# Shaping a minibinder against ribosomal protein uL5

On large ribosomal subunit protein uL5 from *Desulfitobacterium hafniense*, a 75-residue minibinder covered a stretch of β-sheet and the loops beside it. One loop offered lysines and an exposed phenylalanine, another an aspartate and an arginine.

Target sequence: MARLKDKFSNEIAPALQQKFNYKNVMQIPKLEKVVINVGVGEAIQNSKAIDAAVGDLSKITGQKPVVTRAKKSIAAFKLRTGMPIGTKVTLRGDRMYEFVDRLMNVALPRVRDFHGVSDKAFDGRGNYTLGIKEQLIFPEIEYDKIDKVRGMDIIFVTTAKTDEEARELLGMLGMPFRK

Starting binder: MTEEEFVEILKEILEEGLKKGYSDALIQRKFFRAYNRFLGEDPDYIKDDDDVIIAIIFKQLYPMVLKMMAERAKQ

This is the structural model for those sequences.
């Protein structure tokens, strides 16, 4: 069982219940899923760029990514139905907790001039988005074998009702929020 | 809703969000709701697939709205 999953069950959930005075265990916020998105703007001109992004994300997460495609044409944004635009992985359960553990304790410390992550990147409904500028912060990625430096968005979807509850949950899981 | 109406709605959401100091995540959530309406779906229906599209639209629209706001401020 993943270390953070055990920590959540044994330590974090009780601490949250005490802090927010929840009446029953179903009210305790938990991490539902983590979605990792990589947008590939050059995909129109280079189909191999999508394959490279898929490869990178597969190595980082240990799970096969899905190629994301535009669902409707929007000429203003140069989008056509069916057009590949990026790739994503949705992590749940043990793989989710294992990824979060590696992200917070291994990858994030490798960010250049790291001073923590923003505590303002919540969406108003208890979900948090972390922007990563370089896939290289993940040790699974070999600098000399990548085709291009790419960023990604990592979305933490929680069951929290408010951003305050979600922030506390993520902080107890180890998210290094900037003071 | 037409594409033109959709784009204007997104510009309004972004301009208001910037004026009120909304986070990028909150603005993108509002884009998500507008995008669902554009697709002909329930605005509150959550699809796993749409986050990439919303991020692309946000990134492209952001500099256009900043330029528009700066031009209005000169008057």
């Amino acid at each position: 069982m993943a270390r953070l999953k055990d920590k959540f069950s044994n330590e974090i959930a009780p601490a949250l219940q005490q802090k927010f005075n929840y009446k029953n265990v179903m009210q305790i916020p938990k991490l539902e899923k983590v979605v990792i998105n990589v947008g590939v703007g050059e995909a129109i001109q280079n189909s191999k760029a999508i394959d490279a992004a898929v490869g990178d994300l597969s190595k980082i997460t240990g799970q096969k990514p899905v190629v994301t495609r535009a669902k409707k044409s929007i000429a203003a944004f140069k989008l056509r139905t069916g057009m590949p635009i990026g790739t994503k992985v949705t992590l749940r359960g043990d793989r989710m907790y294992e990824f979060v553990d590696r992200l917070m304790n291994v990858a994030l410390p490798r960010v250049r001039d790291f001073h923590g992550v923003s505590d303002k990147a919540f969406d108003g409904r208890g979900n948090y988005t972390l922007g990563i500028k370089e896939q290289l912060i993940f040790p699974e990625i070999e600098y000399d074998k990548i085709d291009k430096v790419r960023g990604m968005d990592i979305i933490f979807v929680t069951t929290a009702k408010t951003d305050e509850e979600a922030r506390e949950l993520l902080g107890m899981l180890g998210m290094p929020f900037r003071k | 809703m037409t594409e033109e109406e959709f784009v204007e709605i997104l510009k309004e959401i972004l301009e208001e969000g910037l004026k009120k100091g909304y986070s990028d995540a909150l603005i993108q959530r509002k884009f998500f709701r507008a995008y669902n309406r554009f697709l002909g779906e329930d605005p509150d229906y959550i699809k796993d697939d749409d986050d990439v599209i919303i991020a692309i639209i946000f990134k492209q629209l952001y500099p256009m709205v900043l330029k528009m706001m700066a031009e209005r401020a000169k008057q």

Every verdict on binding came from a prediction, so structures and outcomes alike were computed rather than measured. Each round altered the best binder so far, called the incumbent, and was judged against it.

## The charged patches and the hydrophobic loop

Round 1 combined p.Leu26Arg in helix 2 with p.Ile53Val in helix 3. Binder Leu26 had rested against target Asp123, and Ile53 against target Ala70 and Ile85. The variant's predicted interaction gained strength over the start, and it became the incumbent. Arg26 still met Asp123, while Val53 kept only Ile85. A positive charge near the aspartate may have helped, but neither change was tested alone.

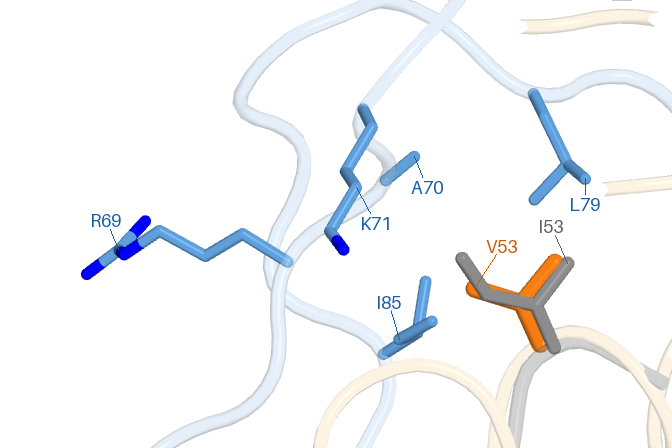
The p.Ile53Val change, with the old side chain gray, the new one orange, and target residues including Ala70 and Ile85 blue. Throughout, dashed lines are the polar contacts of just the one model drawn; a bond that most other predictions lack is treated as absent in the text.

Round 2 tried p.Asp48Thr in helix 3, where the aspartate formed a salt bridge with target Lys33 and a backbone hydrogen bond to target Lys88. The change was expected to lower affinity and was dropped. Threonine only grazed those lysines, suggesting that the negative charge mattered.

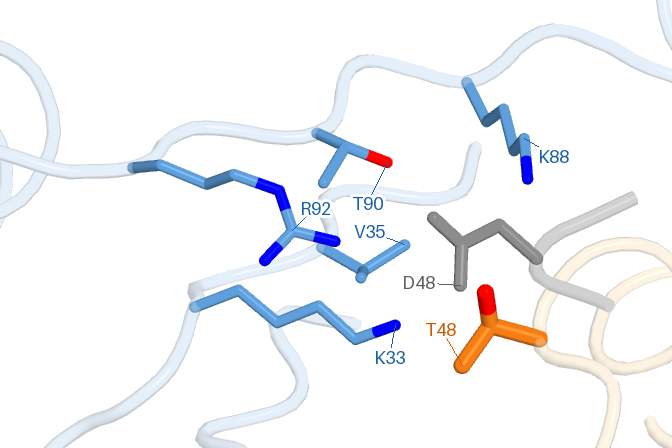
The p.Asp48Thr change beside target Lys33, Val35 and Lys88.

Round 3 made p.Val7Ile at a helix 1 position touching target Phe77. The substitution was neutral for predicted affinity, and the incumbent stayed. Isoleucine still met the ring, but binder Leu10 no longer did, perhaps offsetting any benefit from the extra carbon.

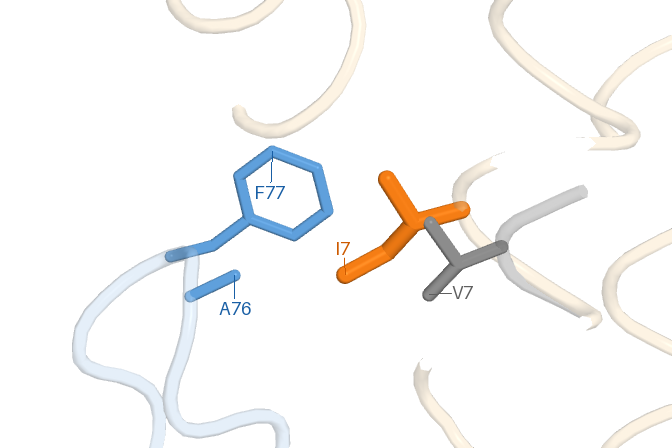
The p.Val7Ile change beside target Ala76 and Phe77.

Round 4 paired p.Ser23Val with p.Arg29Asn. Ser23, in a binder loop, had hydrogen-bonded to the backbone of target Phe122, while Arg29 in helix 2 formed a salt bridge with target Asp123. The pair seemed highly unfavorable to modelled binding and was discarded. The variant could not be placed reliably on the target. Valine lacks a hydroxyl and asparagine a charge, so either loss could have been responsible.

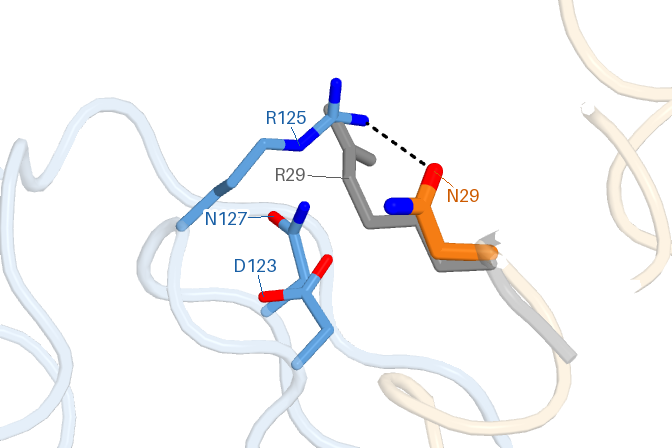
The p.Arg29Asn change with target Asp123, Arg125 and Asn127.

Round 5 brought p.Ile56Ser and p.Leu61Gly to helix 3, whose original side chains lay against target Ile85 and Phe77, respectively. This amounted to a large downgrade to predicted binding and was rejected. No dependable bound arrangement emerged. Both changes removed hydrophobic surface, and glycine may also have loosened the helix.

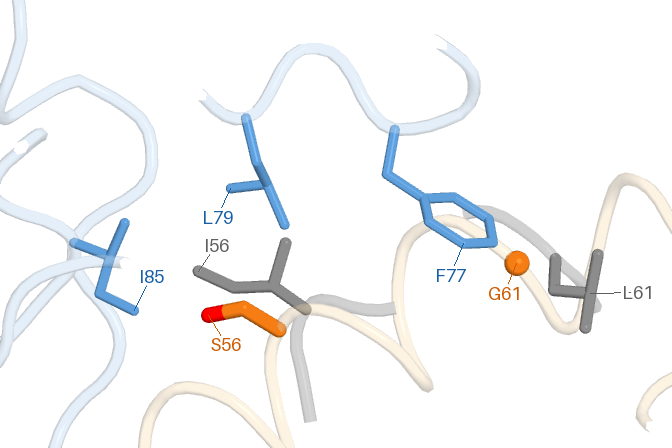
The p.Ile56Ser and p.Leu61Gly changes, overlaid on the incumbent's pose, with target Phe77, Leu79 and Ile85.

## The periphery and the lysine rim

Round 6 introduced p.Glu4Lys in helix 1 and p.Tyr45Asp in a loop, at positions with no lasting target contact. The computed interaction grew stronger than the incumbent's, and both changes were carried forward. Neither new residue engaged the target steadily, so the contacts did not explain the gain.

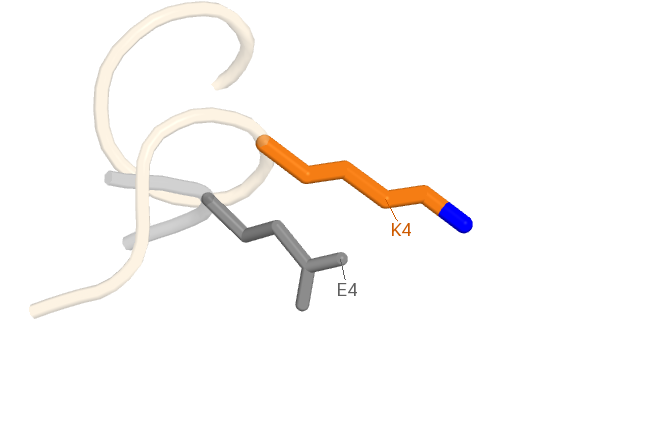
The p.Glu4Lys change, with no target residue near enough to draw.

Round 7 tested p.Phe38Ile in helix 2. The phenylalanine had leaned on target Lys72 and Ile74, with its backbone hydrogen-bonded to that lysine. Affinity was expected to fall sharply, so Phe38 stayed. The variant's placement was uncertain; a shorter, branched side chain probably could not replace the broad ring.

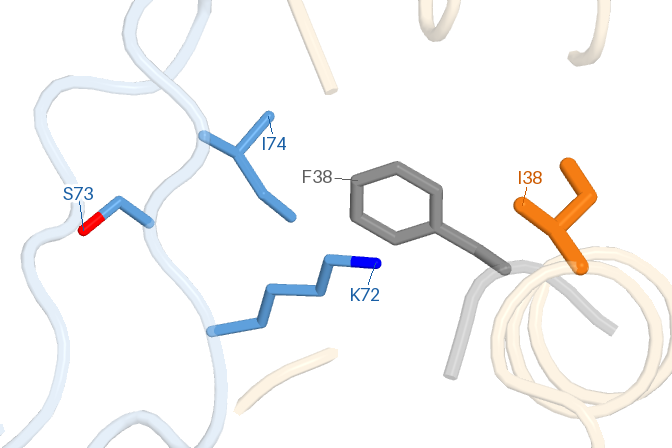
The p.Phe38Ile change, overlaid on the incumbent's pose, with target Lys72, Ser73 and Ile74.

Round 8 made p.Asp49Gln in helix 3, where the aspartate formed a salt bridge with target Lys88. The substitution had little effect on predicted affinity and was not adopted. Glutamine only brushed target Thr68, Lys71 and Lys88, so this bridge appeared dispensable.

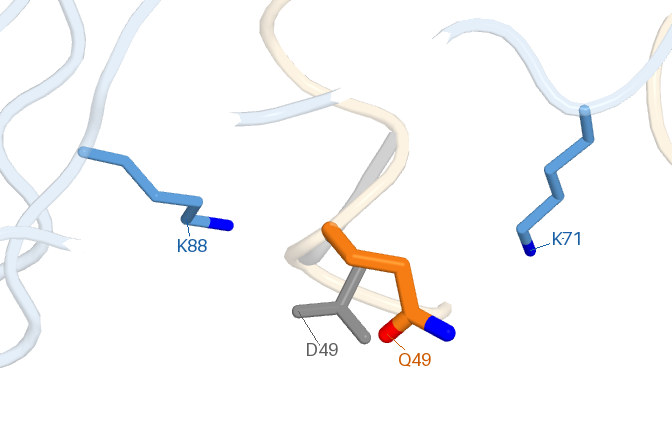
The p.Asp49Gln change beside target Lys71 and Lys88.

## The sheet face and its neighboring loop

Round 9 placed p.Ala55Phe in helix 3, where alanine had scarcely reached target Asp153. The change appeared strongly unfavorable to computed binding and was set aside. The new ring contacted target Ile85, but its bulk may have disturbed how the helix sat on the sheet.

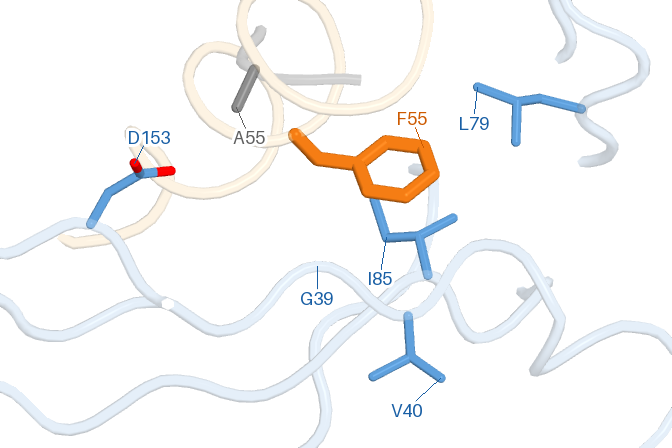
The p.Ala55Phe change near target Gly39, Ile85 and Asp153.

Round 10 joined p.Tyr35Asp in helix 2 with p.Lys47His in a loop. Binder Tyr35 had skimmed target Lys71, Lys72 and Ile74, and binder Lys47 had lightly touched Lys71. The pair counted as a major downgrade to predicted binding and was dropped. With no trustworthy model of the complex, the cause remained unclear.

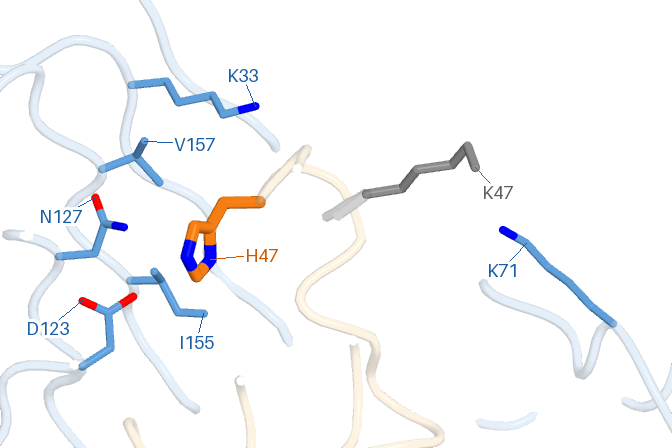
The p.Lys47His change, overlaid on the incumbent's pose, with target residues including Lys33 and Lys71.

Round 11 tried p.Asp51Tyr in helix 3, where aspartate made only glancing contact with target Val35, Asn37 and Ile155. The modelled interaction gained greatly in strength, and the variant became the incumbent. Tyrosine settled onto Val35 and Ile155, and binder Asp48 now pressed against target Lys33. An aromatic ring probably suited this hydrophobic patch better than a carboxylate, which is costly to remove from water.

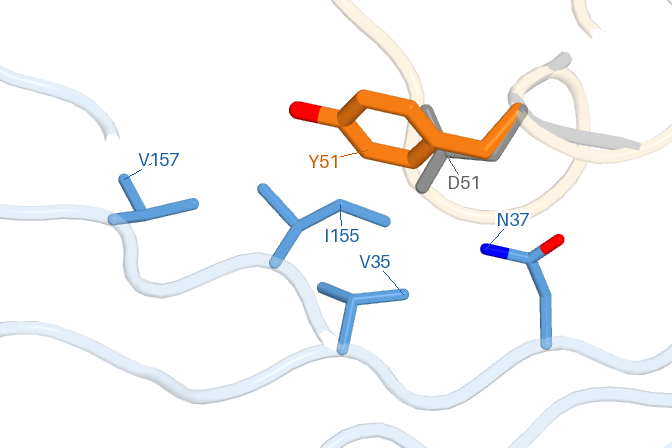
The p.Asp51Tyr change beside target Val35, Asn37 and Ile155.

Round 12 applied p.Tyr35Gln to the binder tyrosine bordering target Lys71, Lys72 and Ile74. The change was expected to reduce affinity and was not kept. Glutamine made no stable contact, and binder Phe38 lost its backbone hydrogen bond to Lys72. The tyrosine may therefore have helped position its neighbor.

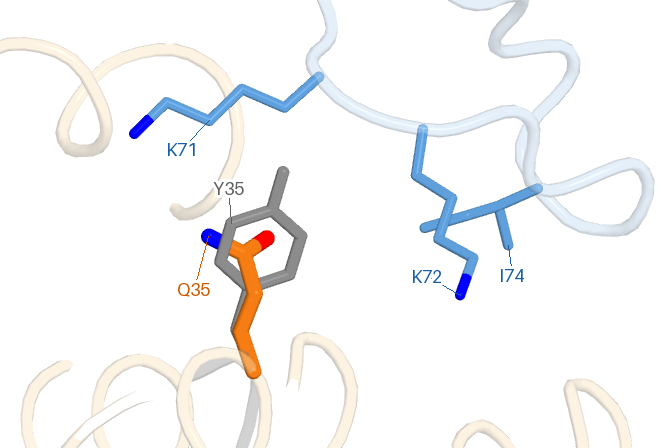
The p.Tyr35Gln change near target Lys71, Lys72 and Ile74.

Round 13 combined p.Lys47Arg with p.Val52Ser. Binder Lys47 sat near the like charge of target Lys71, while Val52 in helix 3 rested on target Asn37, Thr68 and Ile85. The substitutions were neutral for computed affinity, leaving the incumbent in place. Arginine preserved the charge mismatch. Serine kept Ile85 and hydrogen-bonded to Asn37 and Thr68, plausibly exchanging nonpolar contact for polar bonds of similar value.

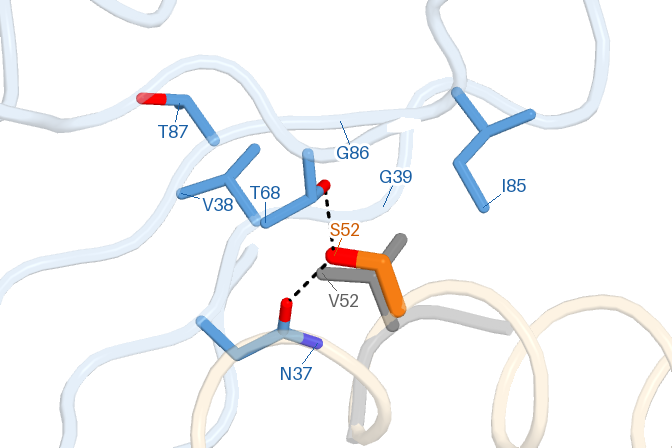
The p.Val52Ser change beside target Asn37, Thr68 and Ile85.

## The loops around target Phe77 and Asp123

Round 14 coupled p.Tyr35Ser, again beside the target's lysine loop, with p.Ile57Trp in helix 3, where isoleucine touched target Phe77 and Leu79. Together they seemed unfavorable to predicted binding and were discarded. Tryptophan met target Ile74 and Phe77, serine found no steady partner, and binder Phe38 lost both its hydrogen bond and its contact with Ile74. Removing the tyrosine could have sufficed, as in round 12, so tryptophan's effect remained unknown.

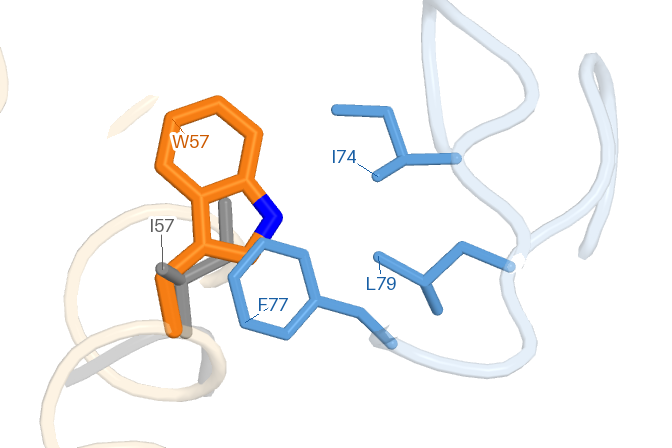
The p.Ile57Trp change beside target Ile74, Phe77 and Leu79.

Round 15 made p.Leu61Ala at another contact with target Phe77. It read as a neutral change for modelled binding and was not retained. Alanine still reached the ring, and binder Met64 joined it, possibly compensating for the shorter side chain.

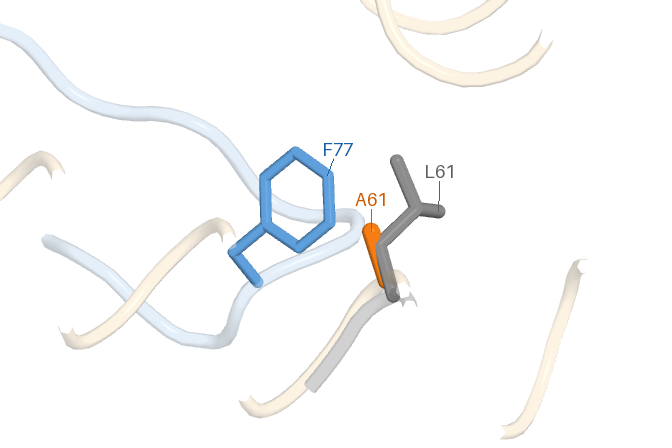
The p.Leu61Ala change beside target Phe77.

Round 16 tested p.Arg26Met and p.Val53Leu, at positions touching target Asp123 and Ile85, respectively. The predicted interaction kept its strength, and the incumbent stood. Methionine maintained the Asp123 contact, hinting that charge was not essential there. Leucine added target Leu79 while binder Ile57 lost it, perhaps an even trade.

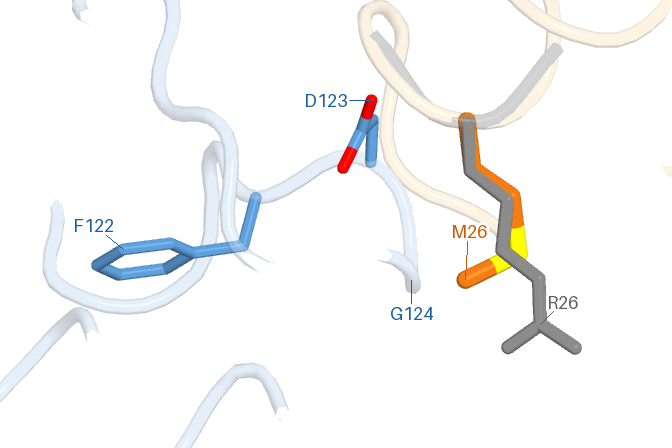
The p.Arg26Met change near target Phe122, Asp123 and Gly124.

Round 17 introduced p.Ala25Val in helix 2, where alanine lay against target Asp123. The change was expected to leave affinity intact and was not carried forward. Valine also reached target Ala121, Phe122 and Thr129, so the site apparently had room for a larger group without rewarding it.

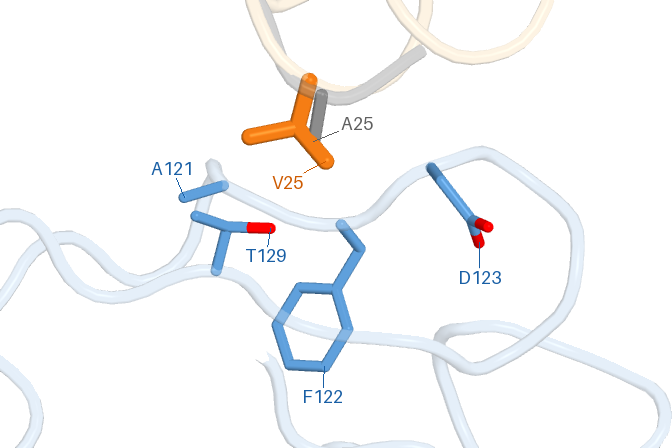
The p.Ala25Val change among target Ala121, Phe122, Asp123 and Thr129.

Round 18 paired p.Tyr35Glu, at the fringe of target Lys71, Lys72 and Ile74, with p.Leu61Ile, against target Phe77. The substitutions greatly reduced predicted affinity and were rejected. Isoleucine kept Phe77, but glutamate made no lasting contact despite the nearby lysines, and binder Asp50 stopped leaning on Lys71. Losing Tyr35 was the likelier cause, given that position 61 had tolerated alanine, although the pair was not separated.

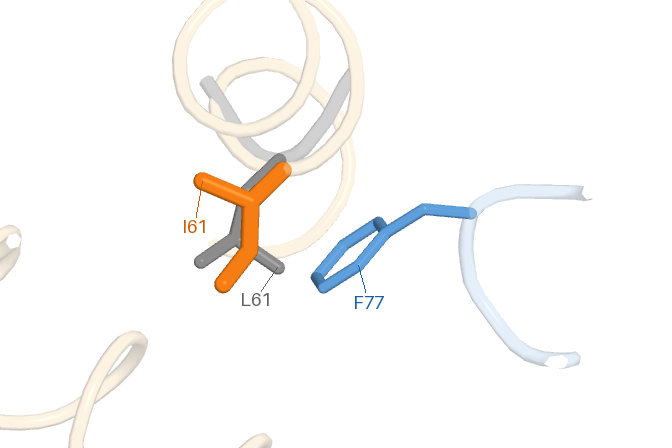
The p.Leu61Ile change beside target Phe77.

## The whole interface

The best design was the incumbent from round 11, predicted to bind far better than the start. It carried p.Glu4Lys, p.Leu26Arg, p.Tyr45Asp, p.Asp51Tyr and p.Ile53Val.

Final binder: MTEKEFVEILKEILEEGLKKGYSDARIQRKFFRAYNRFLGEDPDDIKDDDYVVIAIIFKQLYPMVLKMMAERAKQ

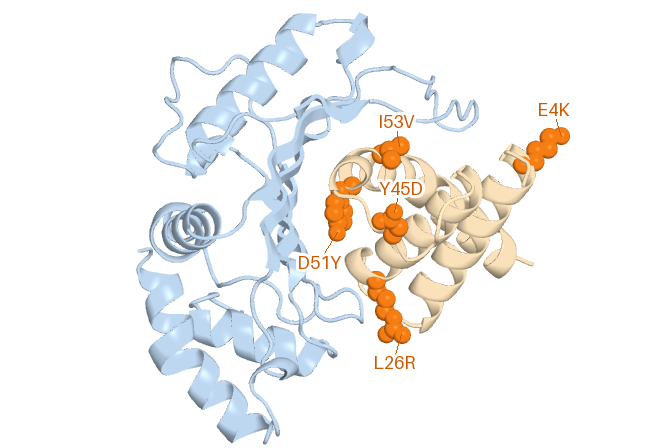
The final complex, with the target pale blue, the binder pale orange, and side chains that differ from the start as orange spheres.

On the sheet, the predictions favored an aromatic residue at binder position 51 over target Val35 and Ile155, and an aspartate at 48 beside target Lys33. Hydrophobic binder residues at 53 and 56 covered target Ile85, while those at 7, 10, 57 and 61 surrounded target Phe77. At the lysine loop, the predictions preferred binder Phe38 together with Tyr35, whose replacement fared worse in every variant despite its faint contacts. Near target Asp123, they supported keeping the hydroxyl of binder Ser23 and the charge of binder Arg29, tested only as a pair.

Binder positions 7, 25, 49 and 61 each tolerated a modest change, as did 26 with 53 and 47 with 52. The predictions argued against a bulky ring at 55, removing the charge at 48, losing either ring at 35 or 38, and stripping the hydrophobic side chains from 56 and 61 together.